# Binding Around a Loop Isoleucine

An isoleucine sits in a surface loop of our target, offering a greasy foothold in a site rich in acidic side chains. The target is a Corynebacterium UDP-glucose/GDP-mannose dehydrogenase C-terminal domain-containing protein, and its partner is a 71-residue minibinder.

Target sequence: MIEAARSVNDGKPKEVVERVIEALDTEATASILVLGITFKENVDDVRESPAVTVVSMLSRELPCSDILVVDPMASELPESLGGAVNVQFSQEIPHSLQIFDAVVGLVAHDAFSALEVSVFGEAAVIDTRNMF

Starting binder: SEYERLKAAFRAQKIRFRLKAEAAARERGLPAPENQAYVRLLRLFRKNKGRKTAPEGDLRQMRRSLAILRQ

The two are predicted to dock like this:
Amino acid sequence: MIEAARSVNDGKPKEVVERVIEALDTEATASILVLGITFKENVDDVRESPAVTVVSMLSRELPCSDILVVDPMASELPESLGGAVNVQFSQEIPHSLQIFDAVVGLVAHDAFSALEVSVFGEAAVIDTRNMF
Amino acid sequence: SEYERLKAAFRAQKIRFRLKAEAAARERGLPAPENQAYVRLLRLFRKNKGRKTAPEGDLRQMRRSLAILRQ
């Protein structure tokens, strides 16, 4: 069995979003942590990023949920997410990681390499990059 | 039911409570009372998912945890 270099093709944005929604099991008011928004690991480029598509779809599908996007490489959310009132951005990993209902790993930046699944407490973890 | 009222009360303020829990952790480190209260509520509501009511012990902890977050 050969694993592809980009697991994003195995977790197309719609399929990733469906996994998150299924894991939340009809919870309409979730706090979601998204790890990574750039096109690939360890770059600051968000152009054509599948992660942007995932966040956009999550924001629209879960309008009463809040989404925190963390990316140490990106300086801000891309313009296409500027209208998403339930999406927030930070370059810094939160001090508390057990406060989320779901954690979605989209880009395996080196900055995330020390994170283990156990730090997220009871959250559902959707790990598209095998980061954990 | 009291469980459903507590669940609705938490959901109505969930974003504010999450931000309060993070701010407390940032200011005072972990564990902070607000952070612990928020994490406890997540665990308790997940434990009782799909139910119309919860055990009295869980209800007491939900009430206490919400009081901490409301301060």
């Amino acid at each position: 069995m050969i694993e592809a270099a980009r697991s994003v093709n195995d977790g197309k944005p719609k399929e990733v979003v469906e996994r998150v929604i299924e894991a939340l099991d009809t919870e309409a008011t979730a706090s979601i942590l998204v790890l990574g928004i750039t096109f690939k690991e360890n770059v600051d480029d968000v152009r054509e990023s599948p992660a942007v598509t995932v966040v956009s779809m999550l924001s629209r599908e879960l309008p009463c949920s809040d989404i925190l996007v963390v990316d140490p490489m990106a300086s801000e959310l891309p313009e296409s997410l500027g209208g998403a009132v339930n999406v927030q951005f930070s370059q810094e990993i939160p001090h508390s990681l057990q406060i989320f209902d779901a954690v979605v790993g989209l880009v395996a930046h080196d900055a995330f390499s020390a994170l283990e699944v156990s730090v997220f407490g009871e959250a559902a973890v959707i790990d598209t990059r095998n980061m954990f | 039911s009291e469980y459903e009222r507590l669940k609705a009360a938490f959901r109505a303020q969930k974003i504010r409570f999450r931000l309060k829990a993070e701010a407390a952790a940032r200011e005072r480190g972990l564990p902070a009372p607000e952070n612990q209260a928020y994490v406890r509520l997540l665990r308790l509501f997940r434990k009782n998912k799909g139910r119309k009511t919860a055990p009295e012990g869980d209800l007491r902890q939900m009430r206490r945890s919400l009081a901490i977050l409301r301060q």

Nothing here is measured in an assay; structures and effects on binding are all predictions.

Binder residues R18, Y38 and L42 gather around that isoleucine, target I99. Each mutant is made from the working design, the best so far, and compared with it. Swaps are always in the binder.

## The first helix and the target's acidic loops

Q: Binder L19, in the first helix, only grazes target Q88. What does L19R do?

A: It is predicted to impair binding severely, and the binder has no reliable placement. So faint a contact hardly explains the loss.

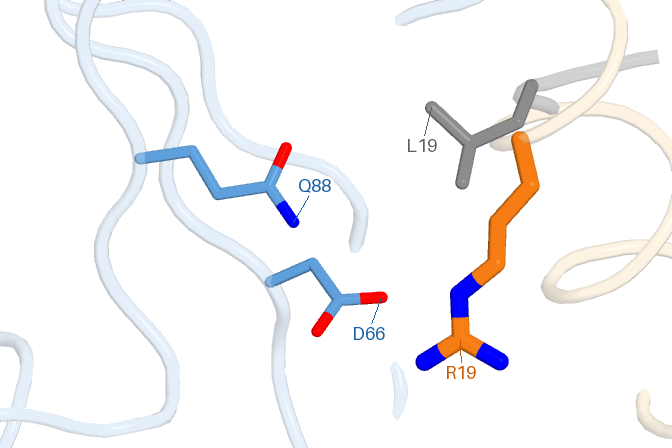
L19R near target D66 and Q88, with the old side chain gray, the new one orange and target residues blue. Each close-up shows one of several predicted models, with close polar atoms joined by dashes; the text follows the consensus of the predictions, so the two can differ.

Q: Binder R11 forms a salt bridge with target E27 and rests on T29, while binder Q13 has no lasting contact. What about R11D with Q13K?

A: The pair is predicted to improve binding and enters the working design. D11 still touches target T29 but sits near the like charge of E27. Binder K7 now bridges to E27, perhaps compensating, while binder R46 loses its hydrogen bond to the target's E122 backbone. Neither swap can take sole credit.

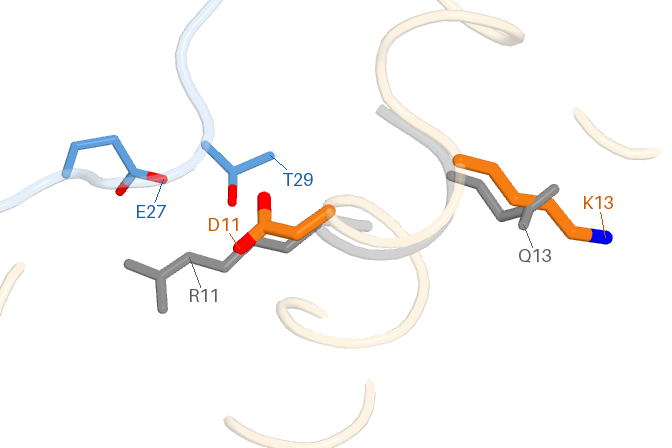
R11D and Q13K with target E27 and T29.

Q: Binder D11 lies by target E27 and T29, and R46, in the second helix, forms salt bridges with target D101 and E122. How does D11H with R46D fare?

A: This mutant is predicted to impair binding greatly, leaving no dependable arrangement. An aspartate facing acids may be repelled, although D11H could contribute.

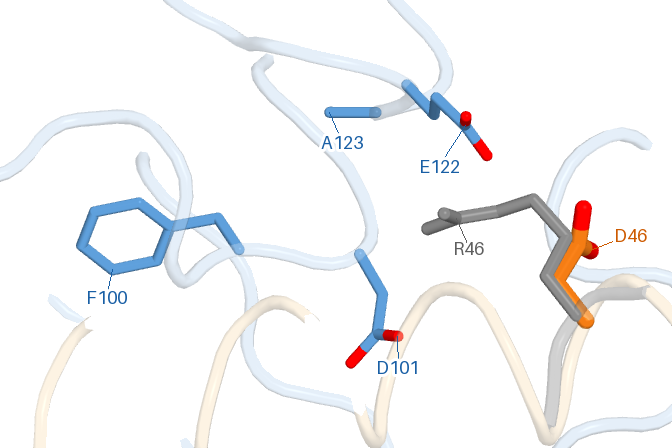
R46D overlaid on the earlier design's pose, near target D101 and E122.

Q: Binder L19 still just brushes target Q88. What does L19R do with D11 and K13 present?

A: Again it is predicted to impair binding severely, with no settled placement. Perhaps leucine supports the binder's own fold in a way that charged arginine cannot.

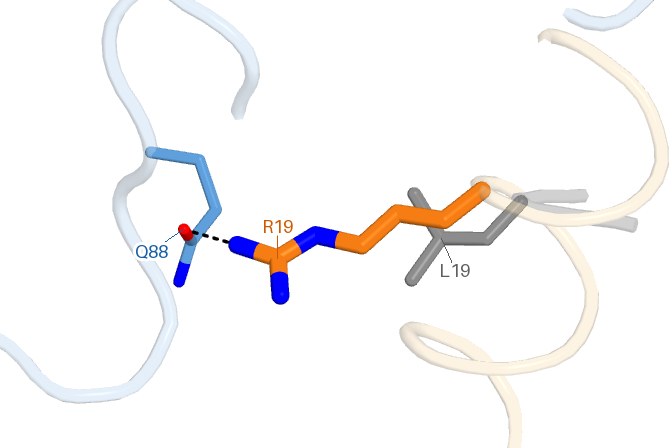
L19R beside target Q88.

## Around the target's D66 and I99

Q: Binder R18 pairs with target D66 and lies against I99 and F100; binder R46 pairs with target D101 and E122. What follows from R18S with R46T?

A: Together they are predicted to impair binding heavily. No convincing complex emerges. Short, neutral side chains probably cannot span the same gaps, though we cannot divide the blame.

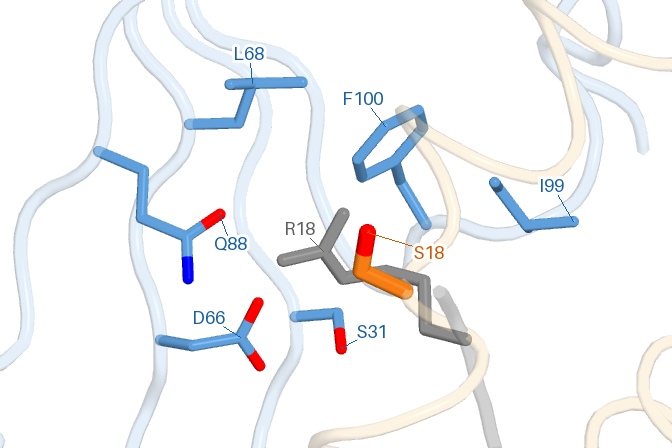
R18S overlaid on the earlier design's pose, near target D66, I99 and F100.

Q: Binder E22 nestles against target P94 and H95, hydrogen bonding to H95 and to the backbone of H95 and S96. Binder D11 adjoins target E27 and T29. What about D11T with E22S?

A: Binding is predicted to be greatly impaired, and the binder's position becomes uncertain. Serine may be too short to reach the loop backbone, but D11T clouds that reading.

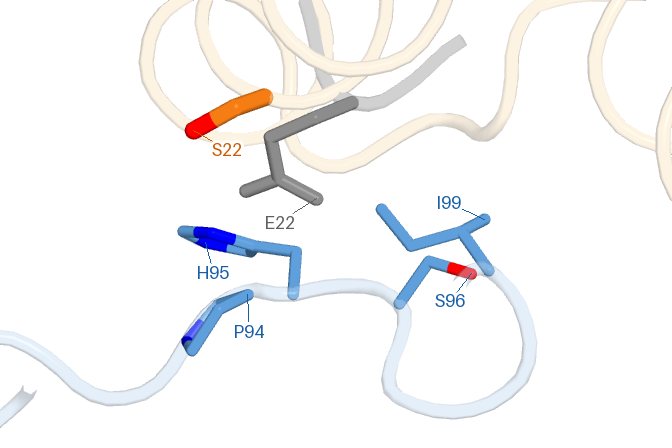
E22S overlaid on the earlier design's pose, near target P94, H95 and S96.

Q: Take binder R18 alone, bridging to target D66 and leaning on I99 and F100. What does R18Y do?

A: It is predicted to impair binding sharply. Tyrosine hydrogen bonds to target D66 and touches D66 and I99, but the salt bridge and F100 contact disappear. This spot seems to suit a positive charge on a long, flexible stem.

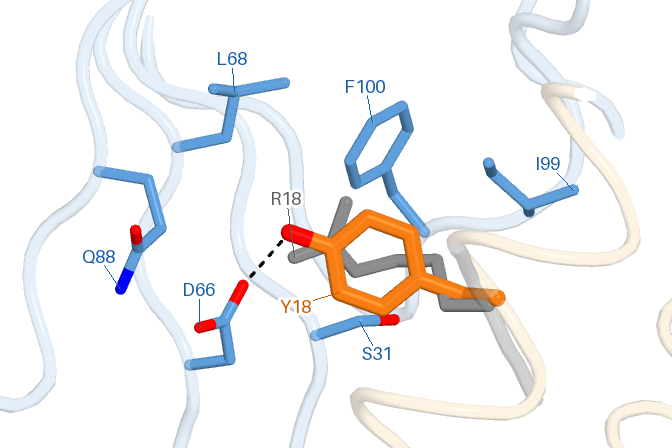
R18Y with target D66, I99 and F100.

Q: In the binder's second helix, V39 touches target Q98, and R46 pairs with target D101 and E122. Where does V39M with R46I lead?

A: The combination is predicted to impair binding severely, with no trustworthy docking. Methionine might crowd its neighbors, or branched isoleucine might suit the acidic patch poorly; this mutant cannot tell us which.

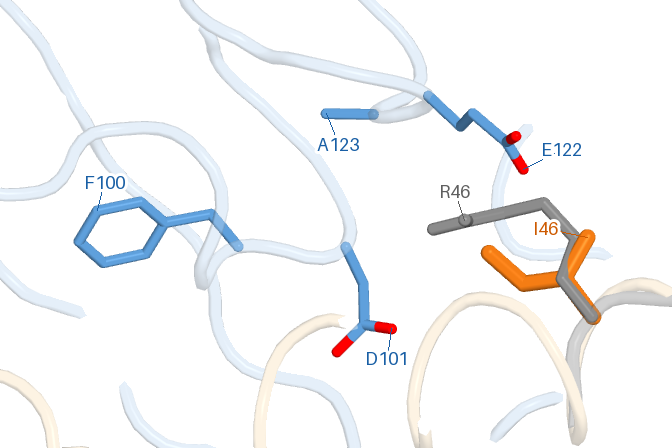
R46I overlaid on the earlier design's pose, near target D101 and E122.

## The binder's connecting loop and third helix

Q: Binder A32, in the loop after the first helix, makes no sustained target contact. What happens with A32S?

A: The swap is predicted to improve binding and is kept. Serine also stays clear of the target, but binder A25 now touches target H95. A small adjustment of the loop may be responsible.

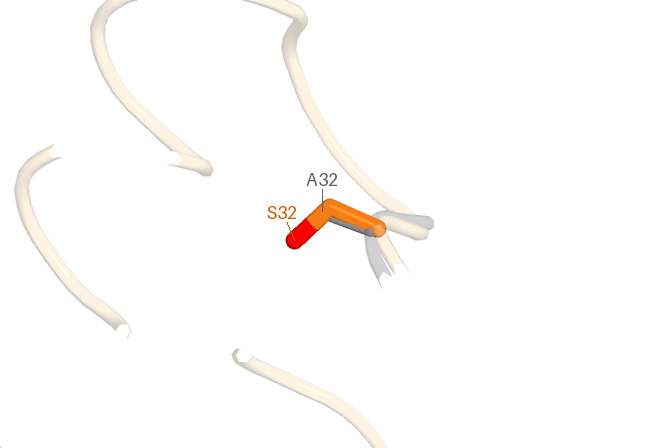
A32S, with no target residue close enough to draw.

Q: Binder Q61, in the third helix, likewise has no regular partner on the target. What about Q61E?

A: It too is predicted to improve binding and joins the working design. Glutamate gains no partner, so the contacts leave this result unexplained.

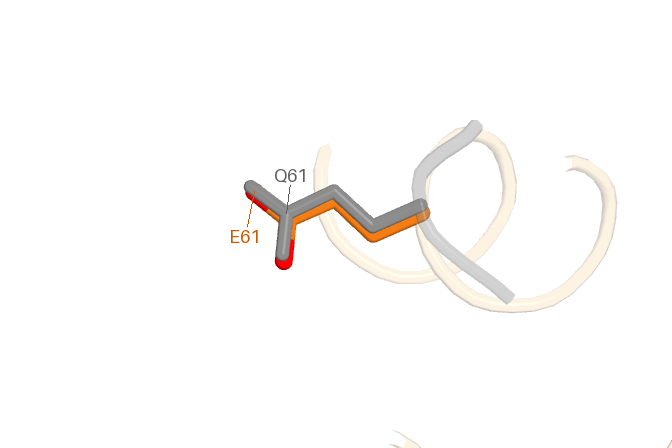
Q61E, with no target residue near enough to show.

Q: Back in the loop, binder P31 has no persistent target contact. What does P31D bring?

A: Binding is predicted to improve, and we carry the swap forward. D31 stays off the target, while binder L30 settles against target S96 and binder A25 leaves target H95. Removing proline's rigid ring may let the loop sit differently.

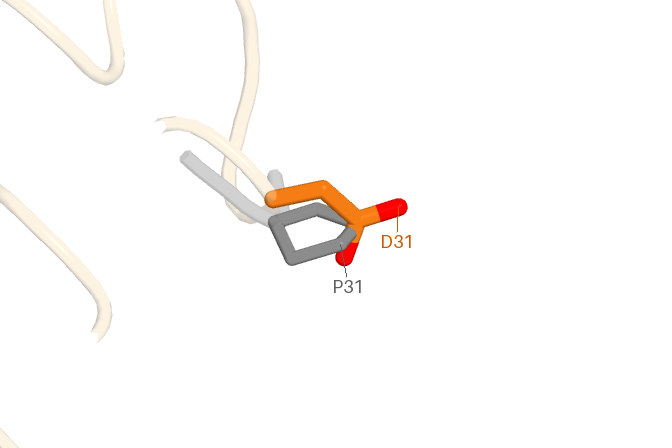
P31D, with no target residue within drawing range.

## Along the first helix

Q: Binder I15 rests against target D66. How does I15R compare?

A: Predicted binding is about the same, so I15 stays. Arginine touches target D66 and Q88, adding a salt bridge to the former and a hydrogen bond to the latter. The cost of ordering and dehydrating it may cancel those gains.

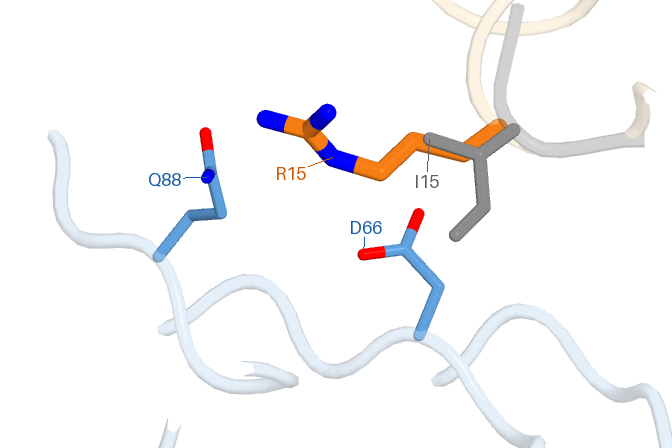
I15R with target D66 and Q88.

Q: Binder E22 touches target P94 and H95 and bonds to the backbone of H95 and S96. What does E22V do?

A: On its own, it is predicted to impair binding drastically, leaving the complex ill defined. Valine's side chain cannot accept hydrogen bonds, which suggests that glutamate's grip on the backbone anchors the binder.

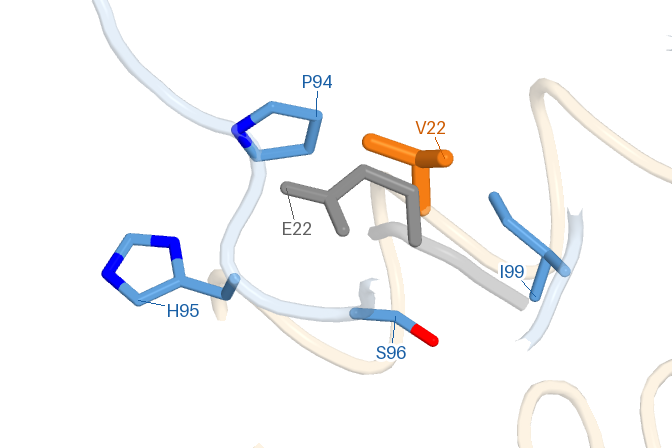
E22V with target P94, H95 and S96.

Q: Binder K14 hydrogen bonds to the target's T29 backbone and pairs with D101. What about K14R?

A: This swap is predicted to impair binding. Arginine keeps both interactions, touches target T29 and A30, and bonds to S31. Binder R18, Y38 and L42 also gain contacts with target Q88, S31 and F100, respectively. None of this explains the decline: more contacts need not mean better predicted binding.

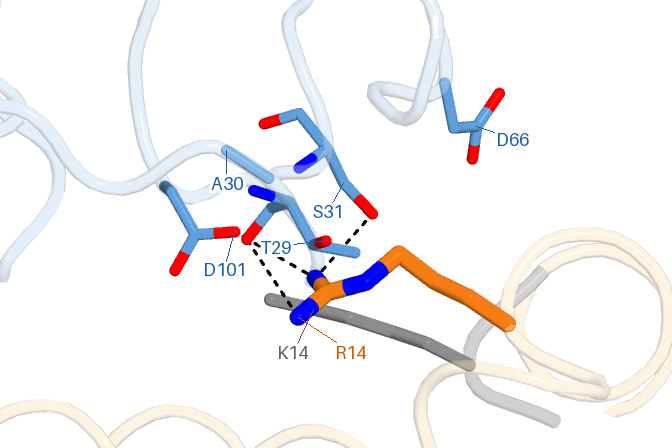
K14R with target T29, A30, S31 and D101.

Q: Binder E22 holds the target loop from P94 to S96, while K49, in a binder loop, touches target D25 and bonds to the backbone of L24 and D25. What comes of E22F with K49D?

A: They are predicted to impair binding greatly, and no clear placement remains. Phenylalanine cannot supply glutamate's hydrogen bonds, and aspartate may repel target D25. Either could be responsible.

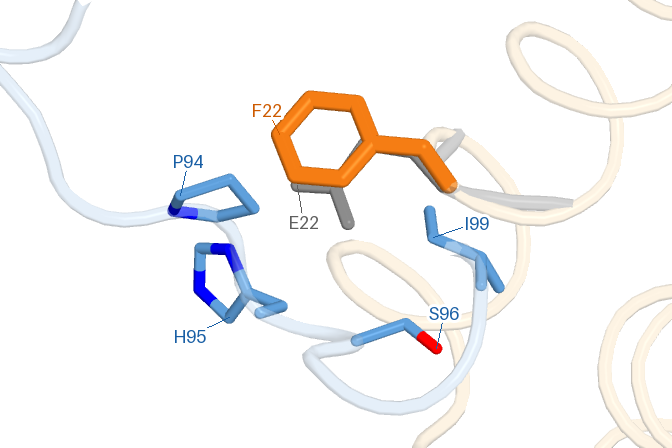
E22F overlaid on the earlier design's pose, near target P94, H95 and S96.

## Opposite the target's carboxylates

Q: Binder R46 bridges to target D101 and E122 and lies against E122. What does R46H do?

A: It is predicted to leave binding essentially unchanged, and R46 stays. Histidine still touches target E122 but forms neither salt bridge. Those bridges therefore seem dispensable, and their loss alone is unlikely to explain the earlier double mutants.

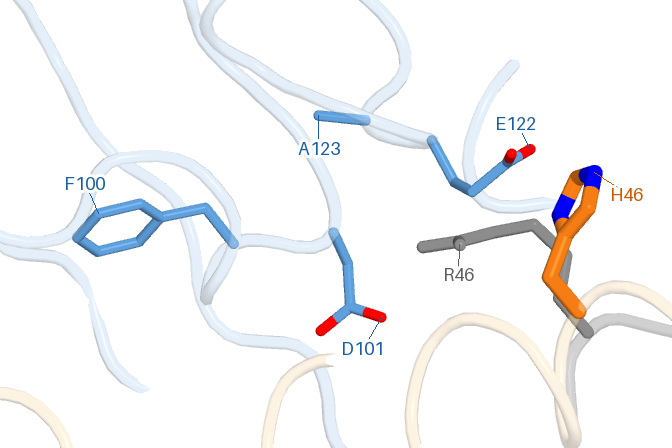
R46H with target D101 and E122.

Q: Return to binder I15, resting on target D66. What about I15A?

A: Predicted binding hardly moves, and the working design stands. Alanine still touches target D66. Since arginine is also tolerated, size appears to matter little here.

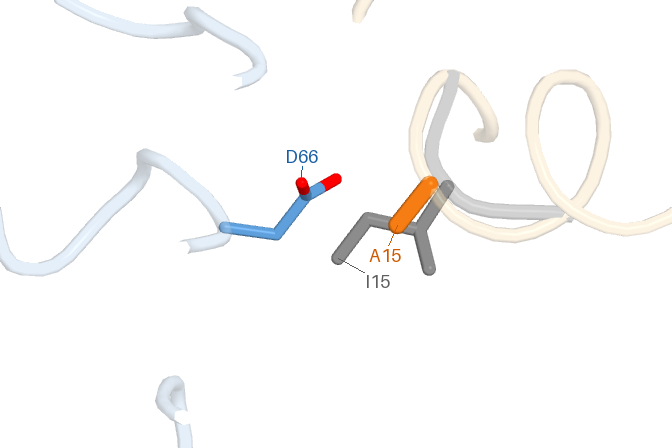
I15A beside target D66.

Q: Binder K7, early in the first helix, forms a salt bridge with target E27. How does K7I fare?

A: It is predicted to impair binding. Isoleucine makes no lasting target contact, so the missing charge pair is the likely cause.

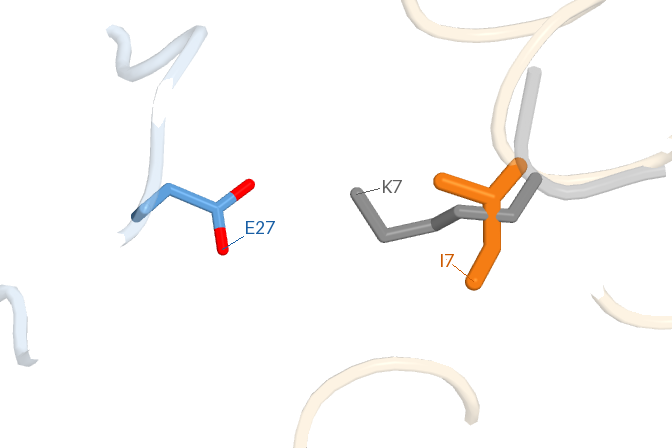
K7I beside target E27.

Q: In the binder's second helix, N35 hydrogen bonds to target S96, and R46 engages target D101 and E122. What about N35D with R46F?

A: This mutant is predicted to impair binding severely, without a credible bound arrangement. A new acid near target S96 might repel binder E22, or phenylalanine might fit poorly among carboxylates. Their effects cannot be separated.

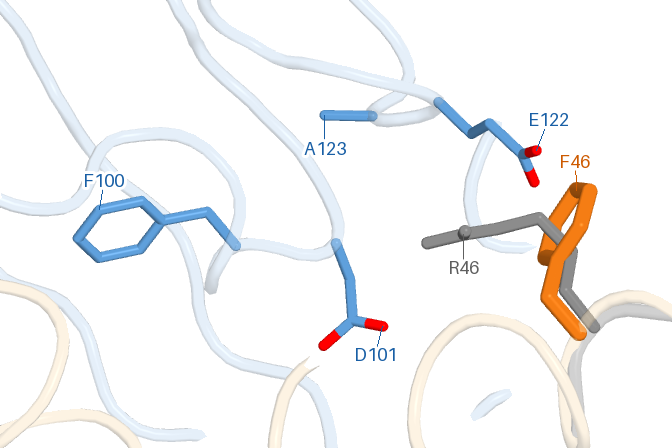
R46F overlaid on the earlier design's pose, near target D101 and E122.

## The whole interface

The best design overall carries R11D, Q13K, P31D, A32S and Q61E, which together are predicted to improve binding greatly over the start. Its interface is modelled with confidence.

Final binder: SEYERLKAAFDAKKIRFRLKAEAAARERGLDSPENQAYVRLLRLFRKNKGRKTAPEGDLREMRRSLAILRQ

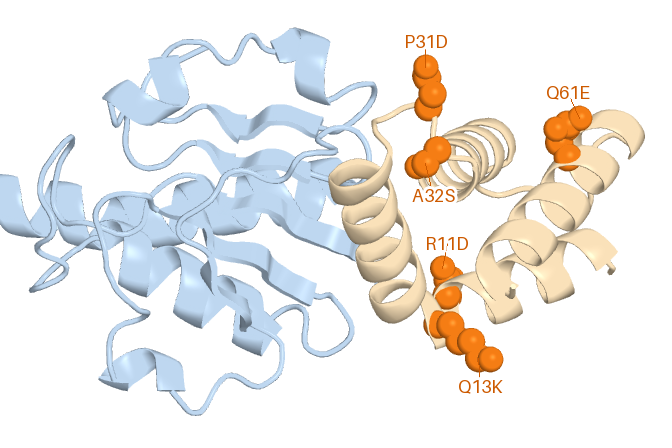
The final complex, with the target pale blue, the binder pale orange and side chains that differ from the start as orange spheres.

What does this target want? The predictions most clearly favor arginine at binder position 18, pairing with target D66 while lying across I99 and F100, and glutamate at 22, bonding to the target's H95 and S96 backbone. They also favor lysines at 7 and 14, facing target E27 and D101, and leucine over arginine at 19.

Binder Y38 and L42 cover target I99 but are never varied, while binder N35, V39 and K49 change only in double mutants, so their individual needs remain open. Position 15 tolerates alanine or arginine, and 46 tolerates histidine. Away from direct contact, the predictions favor binder D31, S32 and E61.

The swaps to avoid are those that remove the charge at 7 or 18, take away the hydrogen bond acceptor at 22, or put arginine at 14 or 19. Acids at 46 and 49, facing the target's own acids, are also suspect, though that evidence comes only from paired swaps.